Substitutions in a minibinder against a Methanospirillum endonuclease

The binder covers a patch of β-sheet on an endonuclease from Methanospirillum, together with the loops around it. Aromatic and aliphatic side chains fill the middle of the patch, and its borders include a basic loop and a loop of small, uncharged residues. The 72-residue minibinder meets this surface mainly with its second and third helices and the loop between them.

Target sequence: MSTTWQSGRTAEYAAMTSLEKAGYRAEKITGRKRRFDLIGWKENKALFLVIRSNKRLTITHFPHELASLSELIRTGSVPGEIQFWIYRRPGWIRYRIHAGGASVISWSEE

Starting binder sequence: MKEERKEEAKKLYEKIMKKLYEAAGGKIDSSIEFVIFLLIVLFAGGEDEMSLEDVEKQLERIIKRWLKEQKQ

The predicted pose of the binder on its target:
Amino acid sequence: MSTTWQSGRTAEYAAMTSLEKAGYRAEKITGRKRRFDLIGWKENKALFLVIRSNKRLTITHFPHELASLSELIRTGSVPGEIQFWIYRRPGWIRYRIHAGGASVISWSEE
Amino acid sequence: MKEERKEEAKKLYEKIMKKLYEAAGGKIDSSIEFVIFLLIVLFAGGEDEMSLEDVEKQLERIIKRWLKEQKQ
Repeated sequence: MSTTWQSGRTAEYAAMTSLEKAGYRAEKITGRKRRFDLIGWKENKALFLVIRSNKRLTITHFPHELASLSELIRTGSVPGEIQFWIYRRPGWIRYRIHAGGASVISWSEE
Repeated sequence: MKEERKEEAKKLYEKIMKKLYEAAGGKIDSSIEFVIFLLIVLFAGGEDEMSLEDVEKQLERIIKRWLKEQKQ
């Protein structure tokens, strides 16, 4: 399974394109200890994104991370919606994170 | 909760907004203010392990990009 620098950049570029098409401004969050990879915002709406790239995996393959993100929602620690996007090359499987887990969502602005 | 982290966040917000206001000539829209607020609140909550310095660098990068977009 490859997590090369090129694979990560491709997924982030594709995610930023999806955000921009939906009318969001977007920025990469940098730093080794970052919890989120991208932030998207428009008007008073904010999306905090975790971006992963894998042709076969679902969020169930990230159980520790899912639990951690759900905890952030449950405690009100993040000032926006958390989404988890897995780039499948092509296409995405996208999740909204809730206090009790995650649900698959359609990204309507694509 | 981290009272020291909240105080650091408040000081960073004031510093960043002052820099933005000076650079933009007082012409700031709500979009750039919102993203600055979001990142500051995220830092203040302590859930992101980024240092104060890392958050400041991120904000300065965002501001620089925003300023370029305001020029035609």

All structures here, and the effect of every sequence change, are computed predictions, not measurements. Each variant is built on the current lead, the best design so far, and compared with it. Residues belong to the binder unless marked as the target's.

The first variant is Val41Thr, in the second helix, where valine rests against target Pro79. Following this substitution, the binder is predicted to bind more tightly, and it becomes the current lead. Threonine keeps the proline contact. It has valine's branched shape with a hydroxyl in place of a methyl, but the contacts do not explain the gain.

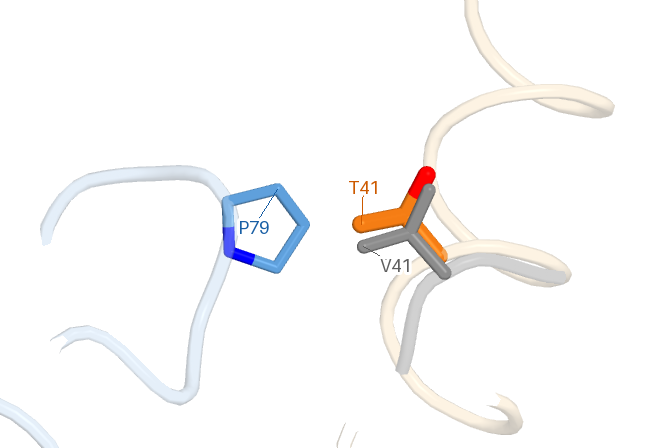
Val41Thr beside target Pro79, with the old side chain in gray, the new one in orange and the target in blue. The close-ups each come from a single predicted structure, whose polar contacts are dashed; the text counts only contacts that most of the models share.

Gln58Ala removes a third-helix amide that hydrogen-bonds to target Thr30 and to the backbone of target Lys28 and Thr30. By prediction, this is a large loss for binding, and glutamine stays. Alanine makes no lasting contact, and nearby Arg61 loses its own bond to target Thr30. A polar side chain at position 58 probably anchors this helix.

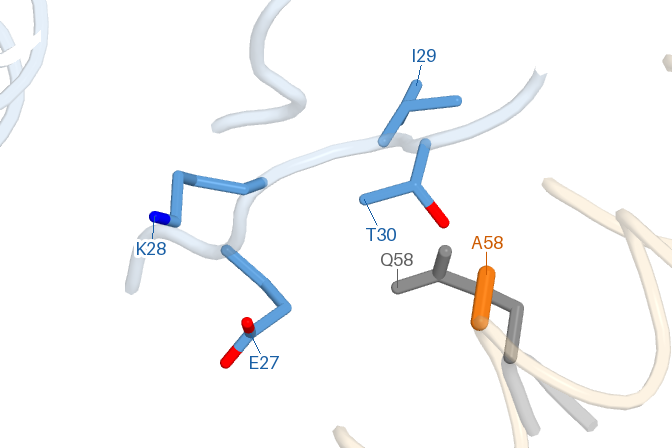
Gln58Ala beside target Glu27, Lys28, Ile29 and Thr30.

Ser31Tyr/Val35Met/Leu38Met alters three residues over the sheet. Ser31 hydrogen-bonds to target Trp41, Val35 leans on the same ring, and Leu38 touches target Ile39, Ala46 and Pro79. Introduce these substitutions and the result is a steep decline in predicted binding, so they are dropped. Tyr31 reaches target Arg25, Glu27 and Trp41, and both methionines touch target Ile39, while Phe34 loses contacts. The longer side chains may disturb the seating of the helix, though none can be blamed individually.

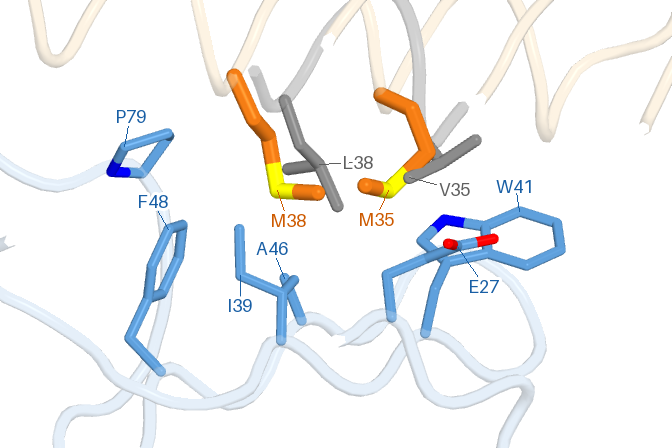
Leu38Met and Val35Met among target Glu27, Ile39, Trp41, Ala46, Phe48 and Pro79.

Val35Pro/Gly45Gln/Glu47Gly spans the second helix and the following loop. Val35 touches target Trp41, Gly45 grazes target Ser77, and Glu47 lies by target Arg35 and Leu72. Under these substitutions, modelled binding is better, and all three enter the current lead. Proline keeps the tryptophan contact, Gln45 hydrogen-bonds to target Gly76 and Ser77, and Gly47 pairs backbone to backbone with target Ser77. Glycine's flexibility may let the two loops meet, but the credit belongs to the set.

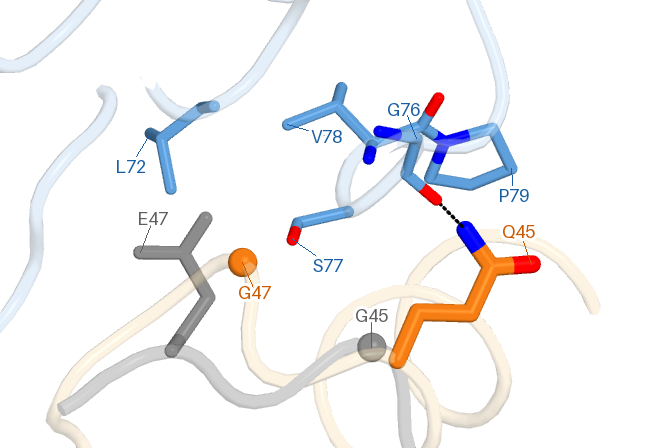
Glu47Gly and Gly45Gln near target Leu72, Gly76 and Ser77, with the old binder laid onto the new pose.

Leu42His changes a residue nestled among target Phe36, Phe48, Val78 and Pro79. Following this substitution, the binder is expected to bind far less tightly, and leucine is retained. Histidine loses target Val78, and the bonds from Gln45 to target Gly76 and from Gly47 to target Ser77 disappear. A flat, polar ring probably fits this hydrophobic pocket poorly and unsettles the adjoining loop.

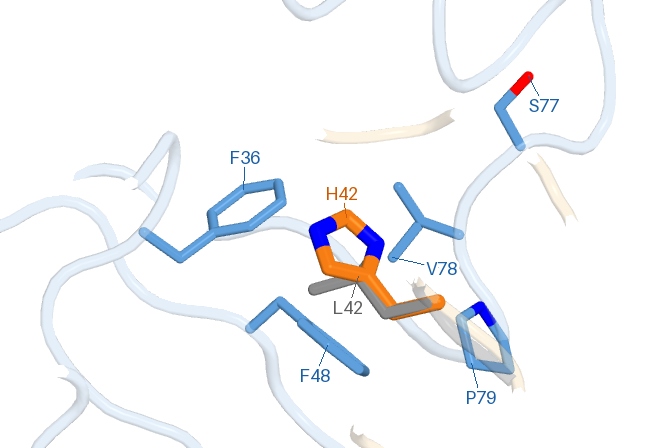
Leu42His among target Phe36, Phe48, Val78 and Pro79.

Phe34Leu replaces a ring that lies against target Trp41. As modelled, the substitution is of little consequence for binding, and the current lead stands. Leucine touches the same tryptophan, which suggests that this contact does not require an aromatic partner.

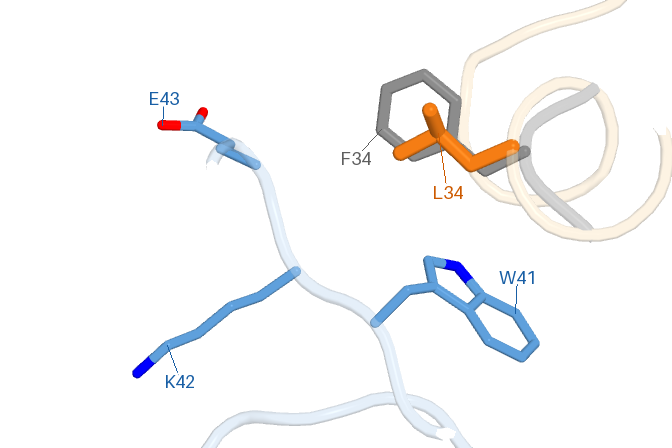
Phe34Leu beside target Trp41, Lys42 and Glu43.

Gln45Glu/Gly46Pro/Asp48Asn alters the turn out of the second helix. Gln45 bonds to target Gly76 and Ser77, Gly46 skims target Leu72 and Ser77, and Asp48 lies against target Arg34 and Arg35, bonding to the latter's backbone. Make these substitutions and predicted binding falls sharply, so the variant is set aside. Glu45 turns to form a salt bridge with target Arg35, the other two make only glancing contacts, and Gly47 loses target Ser77. The loop has probably changed shape, whether through proline's rigidity or the relocated charge.

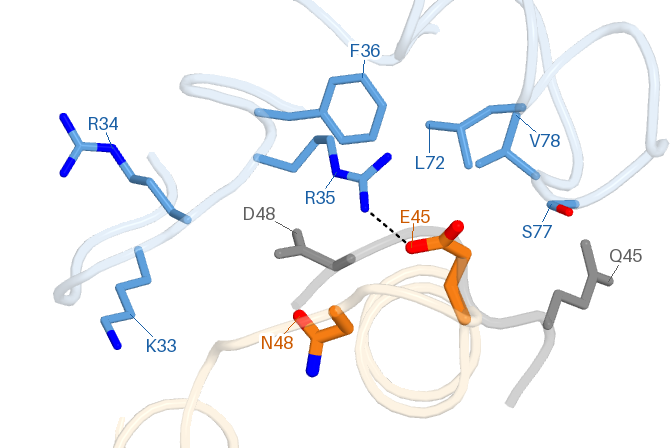
Gln45Glu and Asp48Asn near target Arg34, Arg35 and Ser77.

Pro35Phe enlarges a residue that touches only target Trp41. Under this substitution, computed binding is essentially unaffected, and proline stays. Phenylalanine also reaches target Glu27 and Ile39, but Leu39 loses target Ile39 and Gln58 loses its bond to target Lys28. The gains and losses may cancel.

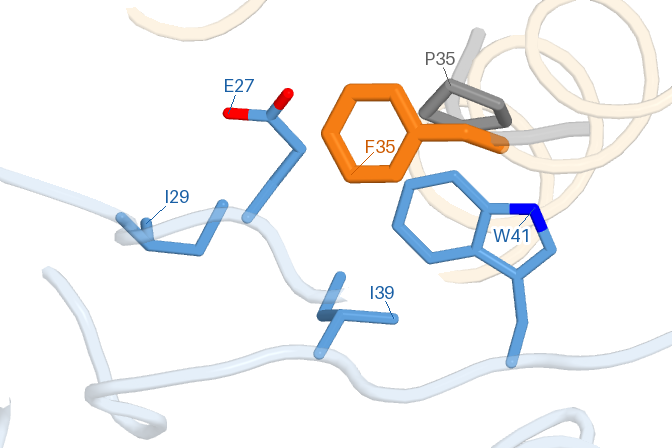
Pro35Phe beside target Glu27, Ile29, Ile39 and Trp41.

Ser30Lys/Glu49Arg/Arg65Ile redistributes charge. Ser30 has no regular partner, whereas Glu49 and Arg65 form salt bridges with target Arg35 and Glu27, respectively. Following these substitutions, the binder is predicted to bind about as tightly as the current lead, which is kept. Lys30 and Ile65 scarcely reach the target, and Arg49 rests on target Lys33, near the like charge of target Arg35. Both bridges seem dispensable, although new contacts by Phe34 could mask a cost.

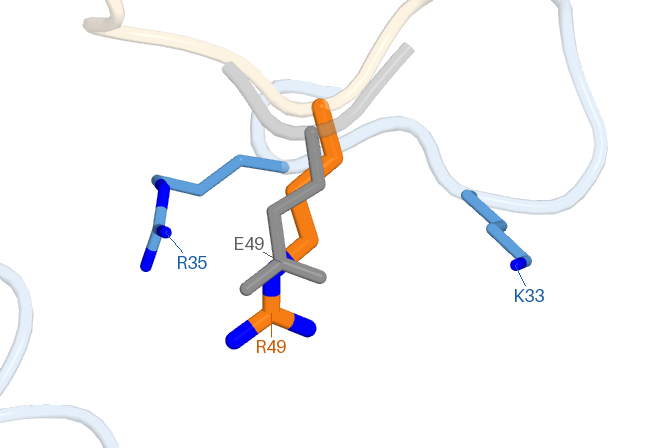
Glu49Arg beside target Lys33 and Arg35.

In Met50Leu/Arg61Ala/Arg65Met, the outgoing methionine touches target Ile29 and Arg34, Arg61 hydrogen-bonds to target Thr30, and Arg65 pairs with target Glu27. The prediction reads as a loss for binding, and the variant is discarded. Leu50 keeps only target Arg34, Ala61 has no lasting contact, and Met65 just brushes target Glu27. Since the previous variant tolerates losing that salt bridge, position 61 or 50 is the likelier cause, but neither is isolated.

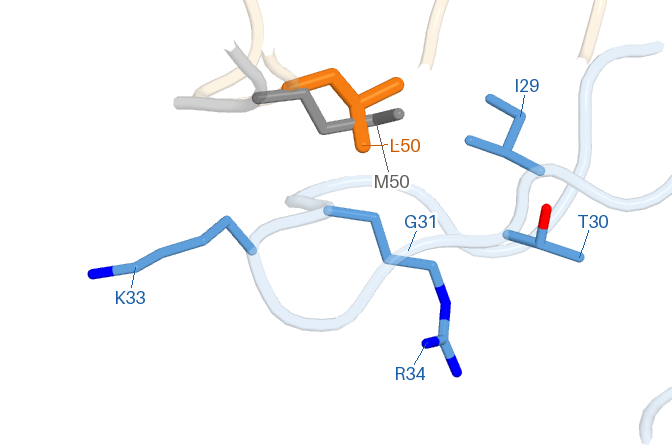
Met50Leu near target Ile29, Gly31, Lys33 and Arg34.

Leu39Asn/Asp48Tyr/Glu49Ala replaces a leucine lying on target Ile29 and Ile39, along with two acids that face target Arg34 and Arg35. Introduce the three together and expected binding drops steeply, leaving the current lead in place. None of the new residues makes more than a faint contact, and Gly47 loses target Ser77. An amide is plausibly a poor partner for two isoleucines, though the loop substitutions may also contribute.

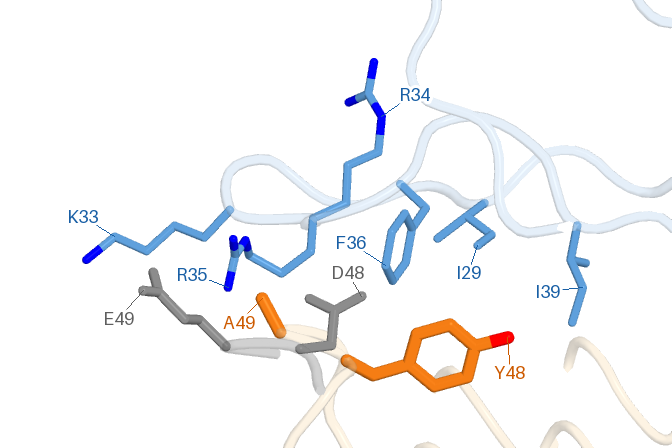
Asp48Tyr and Glu49Ala near target Lys33, Arg34, Arg35 and Phe36.

Gln45Ser shortens the residue that bonds to target Gly76 and Ser77. Under this substitution, predicted binding is about the same, and glutamine is kept. Serine still touches target Ser77 but makes neither hydrogen bond. Those bonds therefore appear to add little, and their loss alone is unlikely to explain the result with Gln45Glu/Gly46Pro/Asp48Asn.

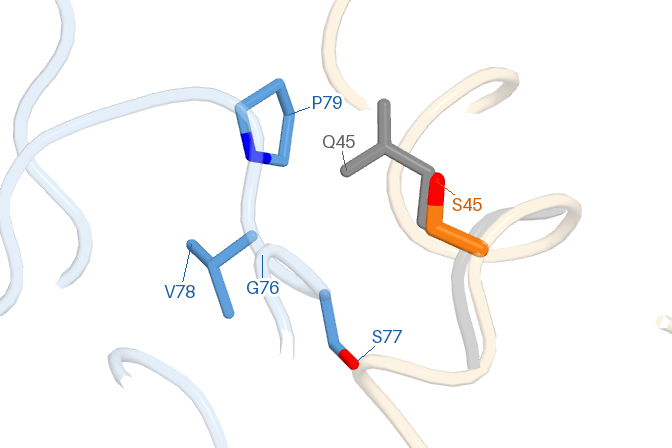
Gln45Ser beside target Gly76, Ser77, Val78 and Pro79.

Phe34Arg puts a long, charged side chain in place of the ring against target Trp41. Following this substitution, the binder is expected to bind more tightly, and it becomes the current lead. Arginine preserves the tryptophan contact and hydrogen-bonds to the backbone of target Lys42 and Glu43. Leucine offers the contact alone and brings no gain, so the added bonds are the likely benefit.

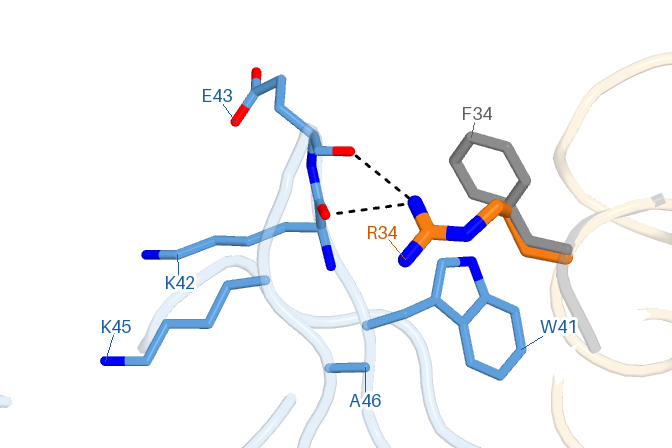
Phe34Arg beside target Trp41, Lys42 and Glu43.

Asp48Ser removes the acid that lies against target Arg34 and Arg35 and bonds to the latter's backbone. Judged by the prediction, this is a non-event for binding, and aspartate stays. Serine finds no steady partner, so the aspartate's contacts seem to be worth little, perhaps because water competes well for exposed polar groups.

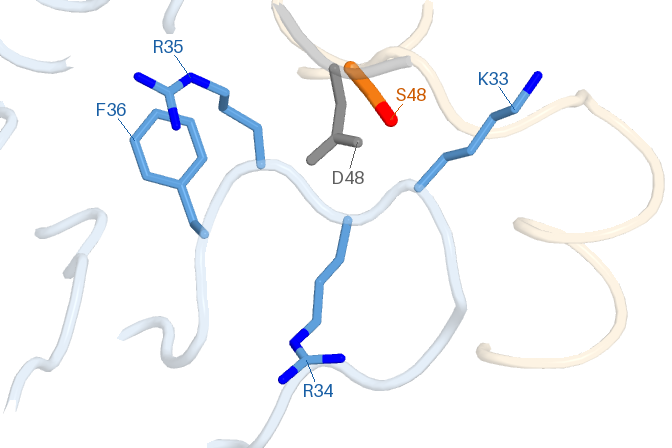
Asp48Ser near target Lys33, Arg34, Arg35 and Phe36.

Glu49Gly/Met50Leu/Gln58Asn shortens three side chains. Glu49 pairs with target Arg35, Met50 touches target Ile29, Lys33 and Arg34, and Gln58 contacts target Lys28 through Thr30. Introduce these substitutions and computed binding improves, so all three join the current lead. Gly49 bonds backbone to backbone with target Lys33, Leu50 settles on target Gly31 and Arg34, and Asn58 keeps the bonds to target Thr30, while Arg61 takes up the backbone of target Lys28. The loops may fit more closely, and asparagine retains the amide that alanine lacks, but the individual contributions are unresolved.

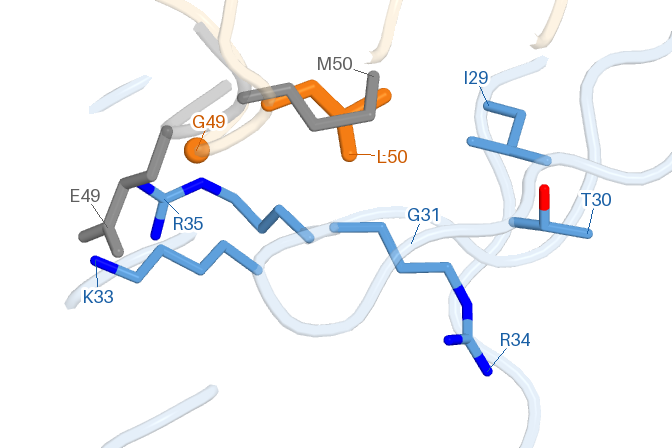
Met50Leu and Glu49Gly near target Gly31, Lys33, Arg34 and Arg35.

In Leu42Ile/Gly47Glu/Leu50Met, the outgoing Leu42 fills the hydrophobic pocket, Gly47 bonds through its backbone to target Arg35 and Ser77, and Leu50 touches target Gly31 and Arg34. Under these substitutions, modelled binding is much worse, and they are not adopted. Ile42 keeps the two phenylalanines but loses target Val78 and Pro79, Glu47 touches target Leu72 but lacks the bond to target Ser77, and Met50 shifts toward target Ile29. Isoleucine's branching near the backbone and the loss of glycine could each loosen the hold on this side of the site.

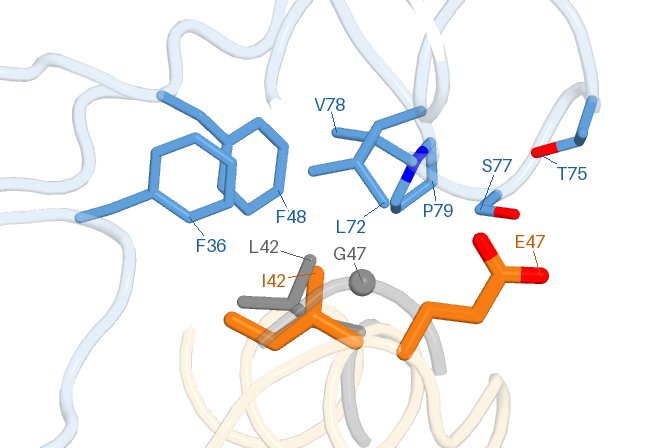
Leu42Ile and Gly47Glu among target Phe36, Phe48, Leu72, Ser77, Val78 and Pro79.

The best design overall carries Phe34Arg/Val35Pro/Val41Thr/Gly45Gln/Glu47Gly/Glu49Gly/Met50Leu/Gln58Asn. It is predicted to bind far better than the starting binder, and its interface is modelled with confidence.

Final binder sequence: MKEERKEEAKKLYEKIMKKLYEAAGGKIDSSIERPIFLLITLFAQGGDGLSLEDVEKNLERIIKRWLKEQKQ

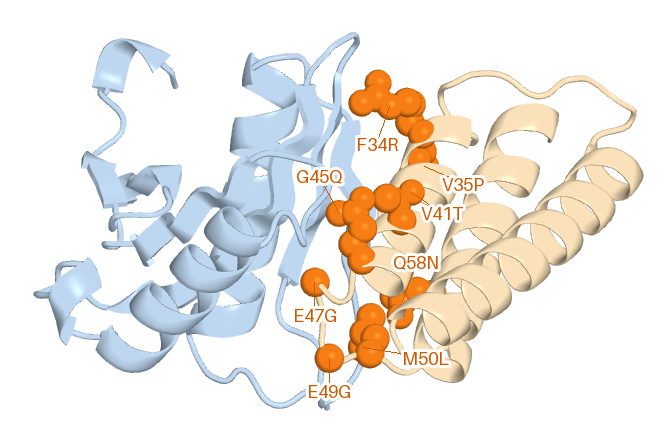
The final complex, with the target in pale blue, the binder in pale orange and side chains that differ from the start as orange spheres.

Against this target, the predictions favor a hydrophobic center ringed by hydrogen bonds to the target's backbone. Leu42 fills the pocket of target Phe36, Phe48, Val78 and Pro79, with Leu38 and Leu39 on the adjacent sheet and threonine preferred to valine at position 41. At the rim, they favor arginine at position 34, lying on target Trp41 and bonding to the backbone beyond it, and an amide at position 58 facing target Thr30, probably helped by Arg61. Glycines at positions 47 and 49 appear to suit backbone pairing with target Ser77 and Lys33, although neither is tested alone.

The salt bridges from positions 49 and 65 seem to matter less, and positions 45 and 48 each tolerate serine. The predictions argue most directly against histidine at position 42 and alanine at position 58. On the weaker evidence of combined substitutions, they also disfavor isoleucine at 42, a polar residue at 39, longer side chains at 31, 35 and 38 together, and changes that separate Gly47 from target Ser77.